Nanobody substitutions at a strand and helix site on PqqD

This site on PqqD, the pyrroloquinoline quinone biosynthesis peptide chaperone from Alphaproteobacteria, posed a mixed chemical problem: an exposed strand edge lay beside a leucine-rich patch bordered by charges of both signs. Every structure and outcome here was computed, with no affinity measurements behind them.

Target: MRPEIAAGSVPRLPRHVKLRHDKARDRWLILVPERVLVPDDTAVAVLSRVDGTRSVQEIAEDLAQTYQAPVDVILKDSVALLQDLADKGFLAVTEANHA

Starting nanobody: QVQLVETGGGLVQPGGSLRLSCTASGFTFSSHAMNWVRQAPGKGLEWLSGISGSGSITYYADSVKGRFTISRDNAKNTLYLQMNSLQPDDTAVYFCAKEPESSGIMEVSVGAADYWGQGTQVTVSS

Structure prediction before any mutation:
């Protein structure tokens, strides 16, 4: 299922998606079935904060404070990144009504 | 519209070198990751290398790592592949491929590309 990502969404990496450091190349990789994705440094910063408990807004606020950057820019870029992954089936959202 | 034109292929002896070029037009070159992919005679497509739009990230298949170098010149809308230590099993048609505009992620997959060039033949033979 392909979720729509917004500031209030709580993203998580599905079980079949792993963020892994390739020590030989000093480069982070996203490992998925049948292929490998290579994120840039900004994407790594966002994805390392994806934990299934924080919203995209909360992640953007943490990043804005850490990198001393405008939260609205970080939020827009984070939503675009996470939506791209969700469209590919590599990101899930914790549903609020899972009771 | 979108065009990718590969040049620089040819016949080389084993151990030789070639430099492939891919001239791009019809899109904002610097906004798209680019790939090199090859197809050996009677074989499927093999993803070789990718480079991010800015050129800051490169990645190589194990089969070519250490021998091939991908680069780009965004002022000239040109993608390059420097191929060293060529061997007969490097014989293939080599394609330049364009990924869609990305959000900071490059894919290691032949299926990531939305446009391809016509290819240039590389033949490594003694």
């Amino acid at each position: 299922m392909r979720p729509e990502i917004a500031a209030g969404s709580v993203p998580r990496l599905p079980r079949h998606v792993k963020l892994r450091h390739d020590k030989a190349r000093d480069r982070w990789l996203i490992l998925v079935p049948e292929r490998v994705l290579v994120p840039d440094d900004t994407a790594v910063a966002v994805l390392s904060r994806v934990d299934g408990t924080r919203s995209v807004q909360e992640i953007a606020e943490d990043l804005a404070q850490t990198y001393q950057a405008p939260v609205d820019v970080i939020l827009k870029d984070s939503v675009a990144l996470l939506q791209d992954l969700a469209d590919k089936g590599f990101l899930a959202v914790t549903e609020a009504n899972h009771a | 519209q979108v065009q990718l034109v590969e040049t620089g292929g040819g016949l080389v002896q084993p151990g030789g070198s070639l430099r492939l070029s891919c001239t791009a037009s019809g899109f904002t070159f610097s906004s798209h990751a680019m790939n090199w992919v090859r197809q050996a005679p009677g074989k499927g497509l093999e993803w070789l290398s990718g480079i991010s739009g800015s050129g800051s990230i490169t990645y190589y298949a194990d089969s070519v790592k250490g021998r091939f170098t991908i680069s780009r010149d965004n002022a000239k809308n040109t993608l390059y592949l420097q191929m060293n230590s060529l061997q007969p099993d490097d014989t293939a048609v080599y394609f330049c491929a364009k990924e869609p505009e990305s959000s900071g992620i490059m894919e290691v997959s032949v299926g990531a590309a939305d446009y391809w060039g016509q290819g240039t033949q590389v033949t490594v033979s003694s």

Numbering ran sequentially along each chain. Initially, binder Gly104, Met106 and Val108 in CDR3 paired backbone to backbone with target Asp40, Val38 and Val36. Binder Ile57 and Tyr59 in CDR2 packed nearby, and framework Asp62 formed a salt bridge with target Arg25.

Threonine in place of Ser103 in CDR3 left predicted binding about the same. It kept the contact with target Leu81 and added packing and a hydrogen bond to Asp84, without evident benefit. The starting design remained the current lead.

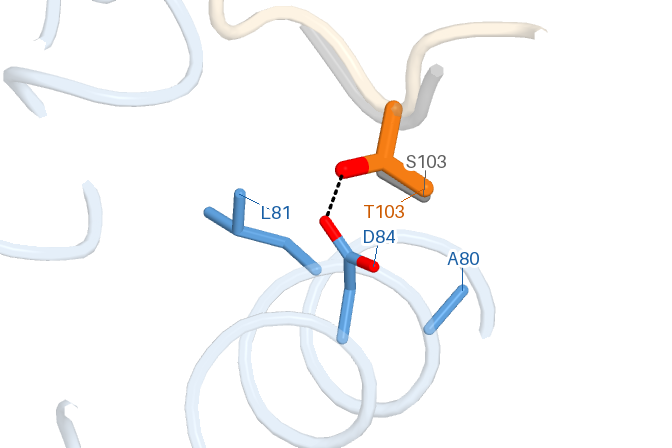
Threonine (orange) in place of binder Ser103 (gray), with target Ala80, Leu81 and Asp84 (blue). The close-ups each come from a single predicted structure, whose polar contacts are dashed; the text follows the consensus of the predictions, so the two can differ.

Lysine in place of both Ser103 and Gly104, with tryptophan in place of Met106, was computed to be strongly unfavorable. No reliable binding geometry emerged. Enlarging two strand-pairing residues may have disrupted their fit.

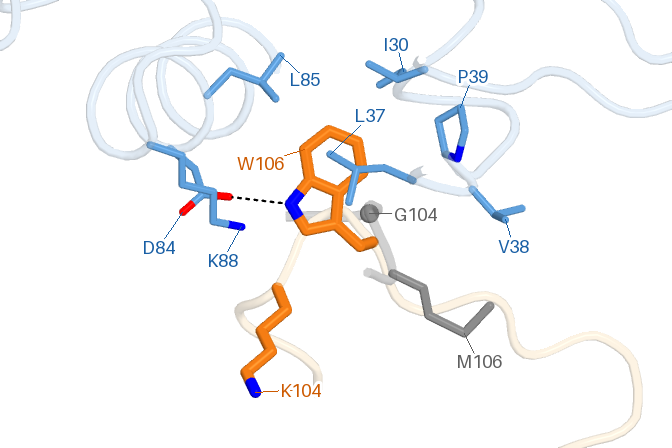
Tryptophan and lysine in place of binder Met106 and Gly104, with target Leu37, Val38 and Pro39.

With tyrosine in place of Ile105 in CDR3, the nanobody was predicted to bind more tightly. Isoleucine had rested against target Leu37, Pro39, Leu81 and Leu85. Tyrosine kept the leucine contacts and hydrogen-bonded to target Asp84 and Lys88, apparently suiting both the hydrophobic patch and its charged rim. This variant became the current lead.

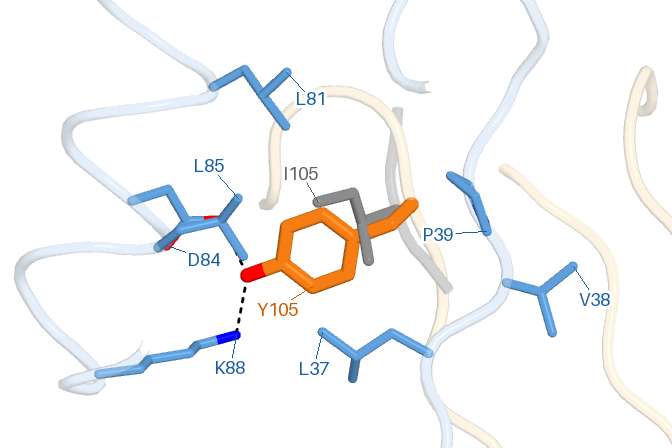
Tyrosine in place of binder Ile105, with target Leu37, Leu81, Asp84, Leu85 and Lys88.

Asparagine in place of Ser31, threonine in place of Ser103 and aspartate in place of Glu107 were together computed to be favorable, and all were carried forward. Position 31, in CDR1, made no stable contact either way. Thr103 extended its packing from target Ala80 to Leu81 and Asp84, adding a backbone hydrogen bond to Asp84. Binder Asp107 kept the salt bridge to target Arg35 but lost that to Lys88. No single substitution could be credited.

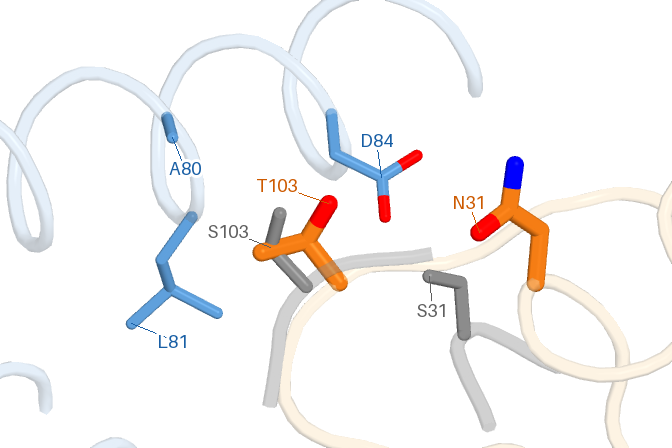
Threonine and asparagine in place of binder Ser103 and Ser31, with target Ala80, Leu81 and Asp84.

Tyrosine in place of Ser102 and serine in place of Thr103 made binding far less likely, by the model. The complex was too uncertain to interpret. Binder Ser102 had only grazed target Asp84 and Lys88, and there may have been little room for a ring.

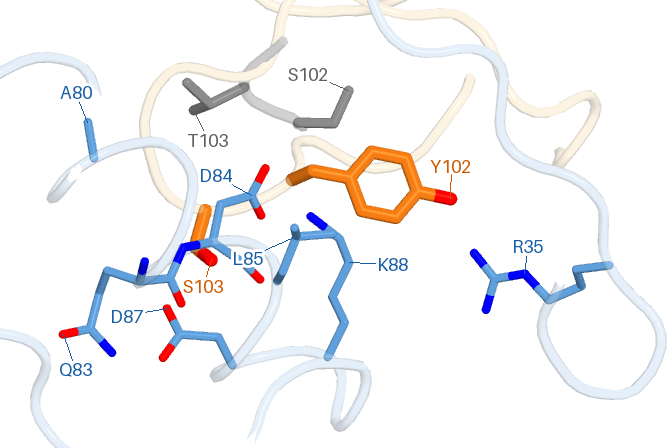
Tyrosine and serine in place of binder Ser102 and Thr103, overlaid on the earlier pose, with target Asp84 and Lys88.

A variant with aspartate in place of Tyr59, lysine in place of Thr103 and leucine in place of Asp107 was predicted to bind much more weakly. Asp59 formed salt bridges with target Arg25 and Arg27 but gave up tyrosine's packing against them, Leu29 and Val38. Binder Lys103 retained threonine's contacts, while Leu107 lost the salt bridge to target Arg35. The new charge pairs seemingly could not repay these losses.

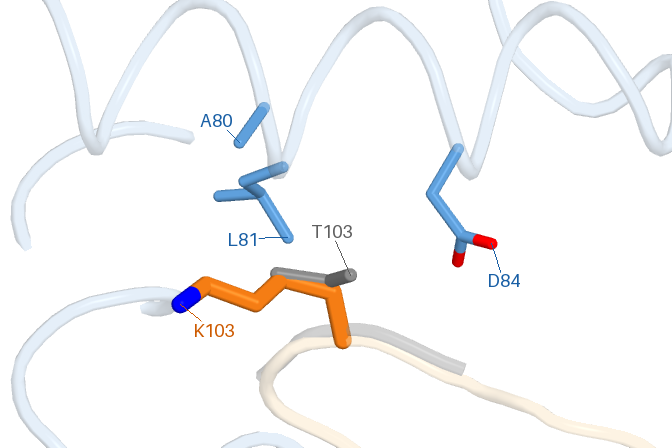
Lysine in place of binder Thr103, with target Ala80, Leu81 and Asp84.

Arginine in place of Tyr59 with asparagine in place of Tyr105 was computed to be highly unfavorable. The nanobody could not be placed reliably. Plausibly, losing both rings cost packing, and the new arginine repelled target Arg25 and Arg27.

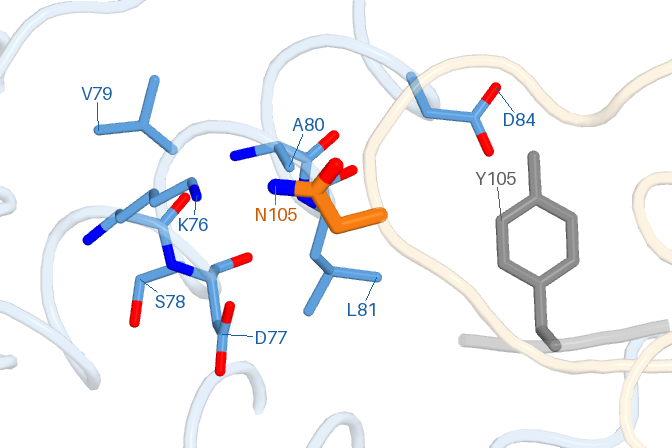
Asparagine in place of binder Tyr105, overlaid on the earlier pose, with target Ala80, Leu81 and Asp84.

Asparagine in place of Ser102 weakened predicted binding. It hydrogen-bonded to target Lys88, which serine had merely brushed, so the contacts did not explain the decline.

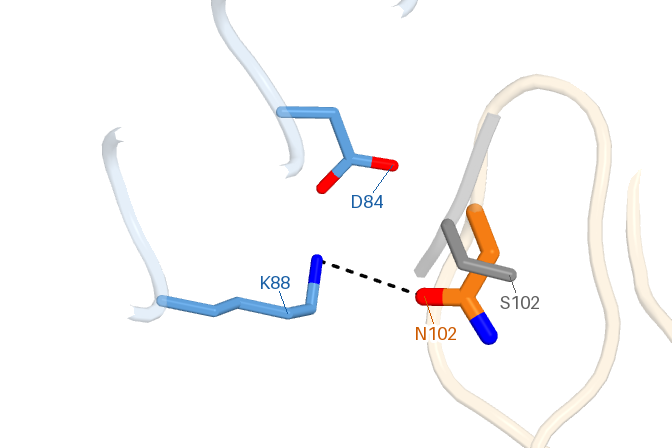
Asparagine in place of binder Ser102, with target Asp84 and Lys88.

With phenylalanine in place of Tyr105, leucine in place of Asp107 and isoleucine in place of Ser109, the nanobody was much less likely to bind, by the model. Its position was unresolved. The substitutions removed polar groups that had engaged target Arg35, Asp84 and Lys88, a possible cause.

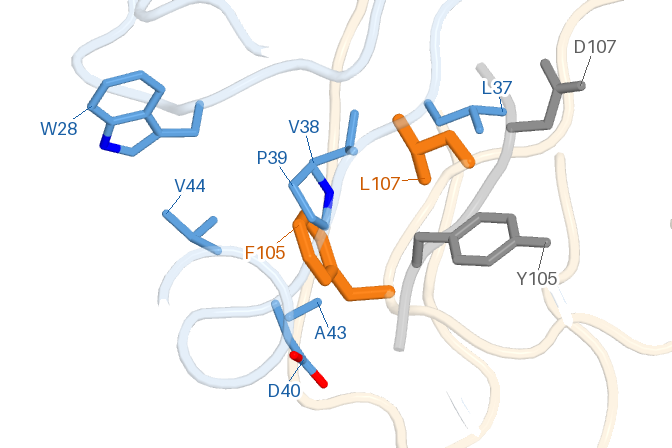
Phenylalanine and leucine in place of binder Tyr105 and Asp107, overlaid on the earlier pose, with target Leu37, Val38 and Pro39.

Proline in place of Glu101 and aspartate in place of Gly111, both in CDR3, were predicted to tighten binding. Glutamate had scarcely reached target Lys88, whereas proline's backbone hydrogen-bonded to it. Where glycine had lacked a steady partner, aspartate made a salt bridge and a backbone hydrogen bond with target Arg35. Either or both could have helped, and the pair entered the current lead.

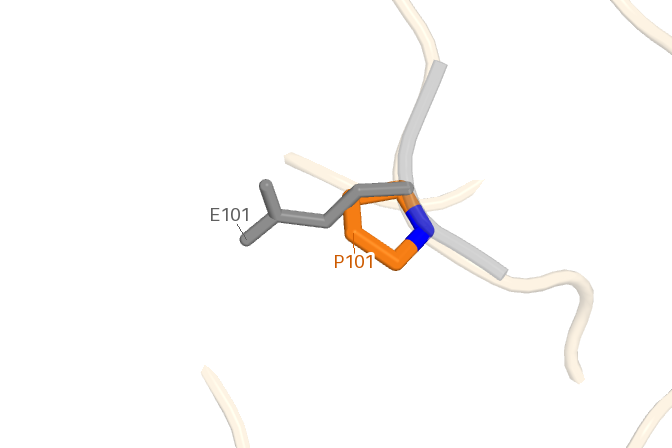
Proline in place of binder Glu101, with no target residue near enough to draw.

Glycine in place of Ser102 was computed to be unfavorable. The faint contacts with target Asp84 and Lys88 vanished. Binder Thr103 traded its backbone hydrogen bond to Asp84 for a side-chain one, Val108 left target Val38, and Asp107 regained target Lys88. Added flexibility may have unsettled the loop.

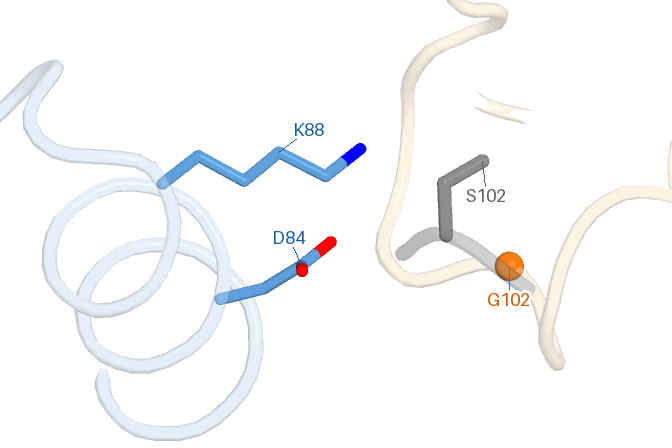
Glycine in place of binder Ser102, with target Asp84 and Lys88.

Phenylalanine in place of Gly104 with isoleucine in place of Ser109 sharply weakened predicted binding. No dependable complex was obtained. The ring may have crowded the pairing with target Asp40, and isoleucine lacked the hydroxyl that had bonded to the backbone of target Val36.

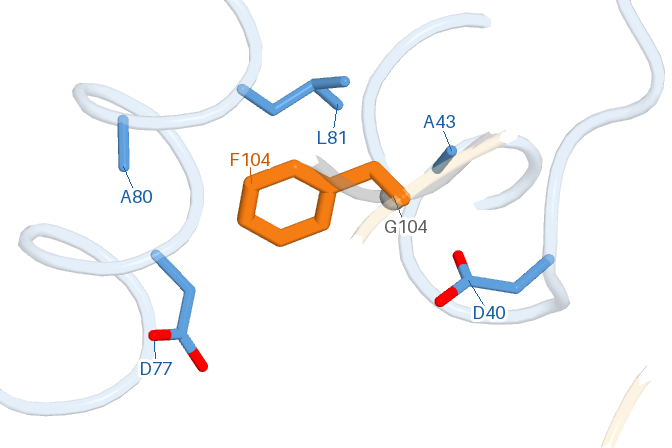
Phenylalanine in place of binder Gly104, with target Asp40, Ala43 and Leu81.

Glycine in place of Ser56 in CDR2 and phenylalanine in place of Tyr105 made binding far less likely, by the model. Position 56 lost only a marginal contact with target Asp40. Phenylalanine preserved the ring's packing but not the hydrogen bonds to target Asp84 and Lys88, and binder Asp111 lost its salt bridge. The missing tyrosine hydroxyl seemed the likelier cause, though it was not isolated.

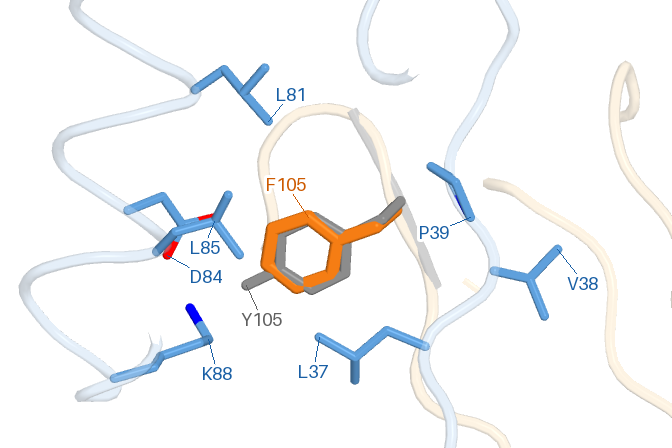
Phenylalanine in place of binder Tyr105, with target Leu37, Leu81, Asp84 and Lys88.

Arginine in place of both Tyr59 and Gly104, with phenylalanine in place of Ser109, was computed to be very unfavorable. Contacts could not be assigned with confidence. Positive charge near target Arg25 and Arg27, or bulk along the paired strand, could have been responsible.

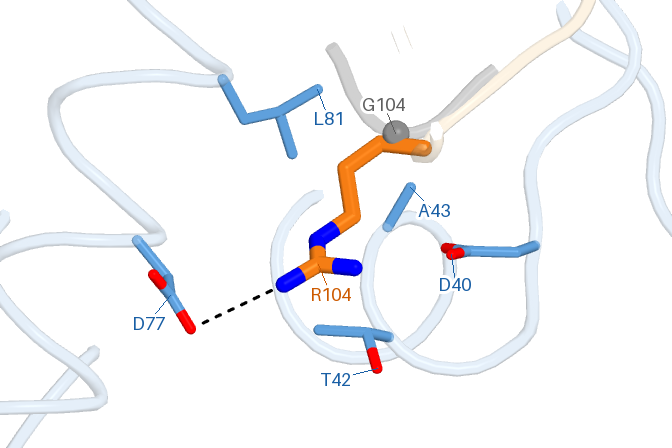
Arginine in place of binder Gly104, with target Asp40, Ala43 and Asp77.

With phenylalanine in place of Ile57 and leucine in place of Gly104, the nanobody was predicted to bind much more weakly. Phenylalanine added contact with target Arg27. Leucine kept the backbone bond to target Asp40 and gained packing there and on Thr42, Ala43 and Leu81. However, binder Thr58 and Thr103 lost backbone hydrogen bonds and Asp111 its salt bridge, suggesting that the bulk displaced other contacts.

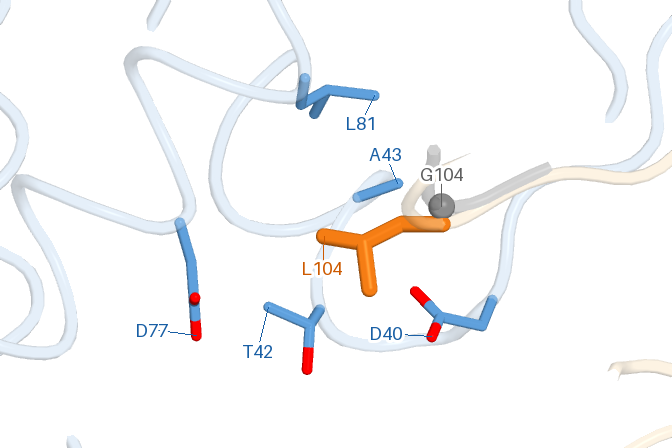
Leucine in place of binder Gly104, with target Asp40, Thr42, Ala43 and Leu81.

Tyrosine in place of Ile57 was computed to be about neutral and was not retained. It added packing on target Arg27 and hydrogen bonds to the Val38 and Asp40 backbone, while binder Thr58 and Tyr59 lost bonds to target Arg27 and Arg25. This tolerance of a ring pointed toward Leu104 as the preceding variant's problem.

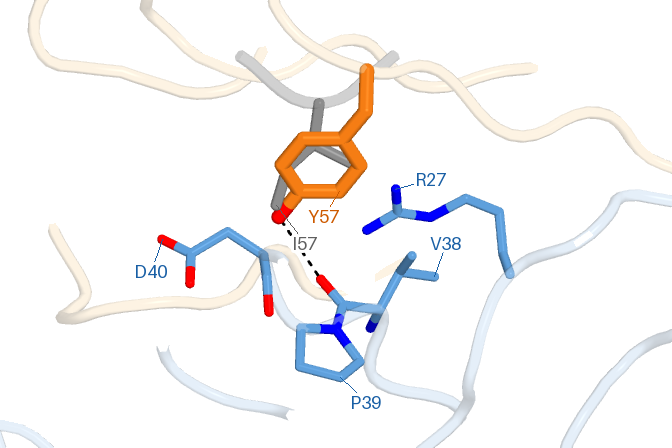
Tyrosine in place of binder Ile57, with target Arg27, Val38, Pro39 and Asp40.

Glycine in place of Tyr105 with threonine in place of Asp111 left the nanobody far less likely to bind, by the model. No trustworthy arrangement emerged, presumably because the ring covering the target's leucines and a charge partner for its Arg35 were both gone.

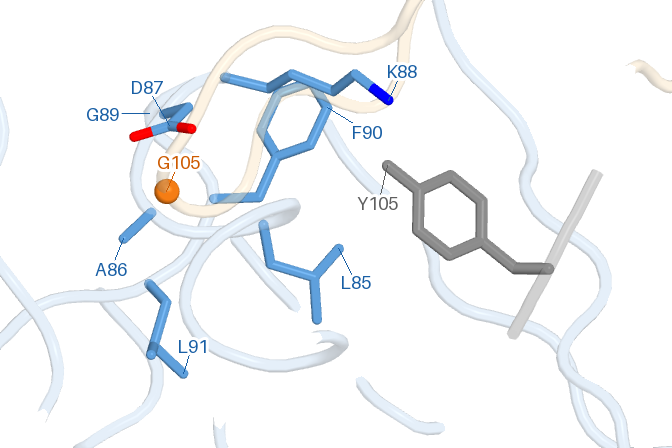
Glycine in place of binder Tyr105, overlaid on the earlier pose, with target Leu85 and Lys88.

The best design overall carried Asn31, Pro101, Thr103, Tyr105, Asp107 and Asp111. It was predicted to bind much more tightly than the start, with moderate confidence in its modelled interface.

Final nanobody: QVQLVETGGGLVQPGGSLRLSCTASGFTFSNHAMNWVRQAPGKGLEWLSGISGSGSITYYADSVKGRFTISRDNAKNTLYLQMNSLQPDDTAVYFCAKEPPSTGYMDVSVDAADYWGQGTQVTVSS

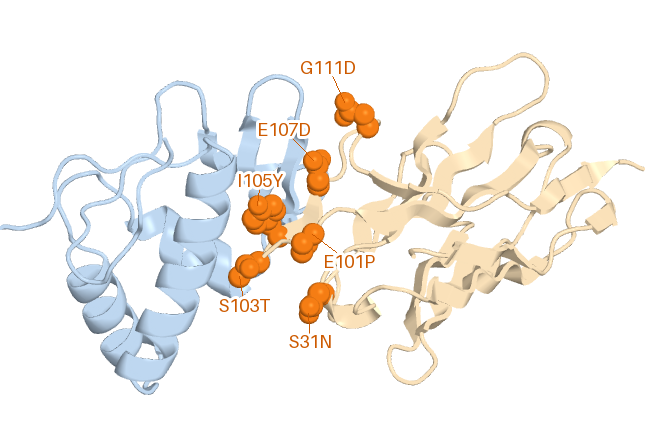
The final complex, with the target pale blue, the binder pale orange and substituted side chains as orange spheres.

The predictions favored a CDR3 whose backbone at 104, 106 and 108 paired with the target's strand edge, with tyrosine at 105 covering the leucine patch and reaching target Asp84 and Lys88. They also favored acidic side chains at binder 107 and 111 facing target Arg35, along with Pro101 and Thr103, although these gains came only in combinations. Binder Tyr59 and Asp62 appeared to suit the region around target Arg25, and binder position 57 accepted isoleucine or tyrosine.

The predictions argued against replacing binder Ser102 and, on evidence from combined substitutions, against enlarging Gly104 or Ser109, putting charge at 59, or making 105 or 107 purely hydrophobic. Extra local contacts did not reliably improve predicted binding, particularly when polar contacts elsewhere were lost.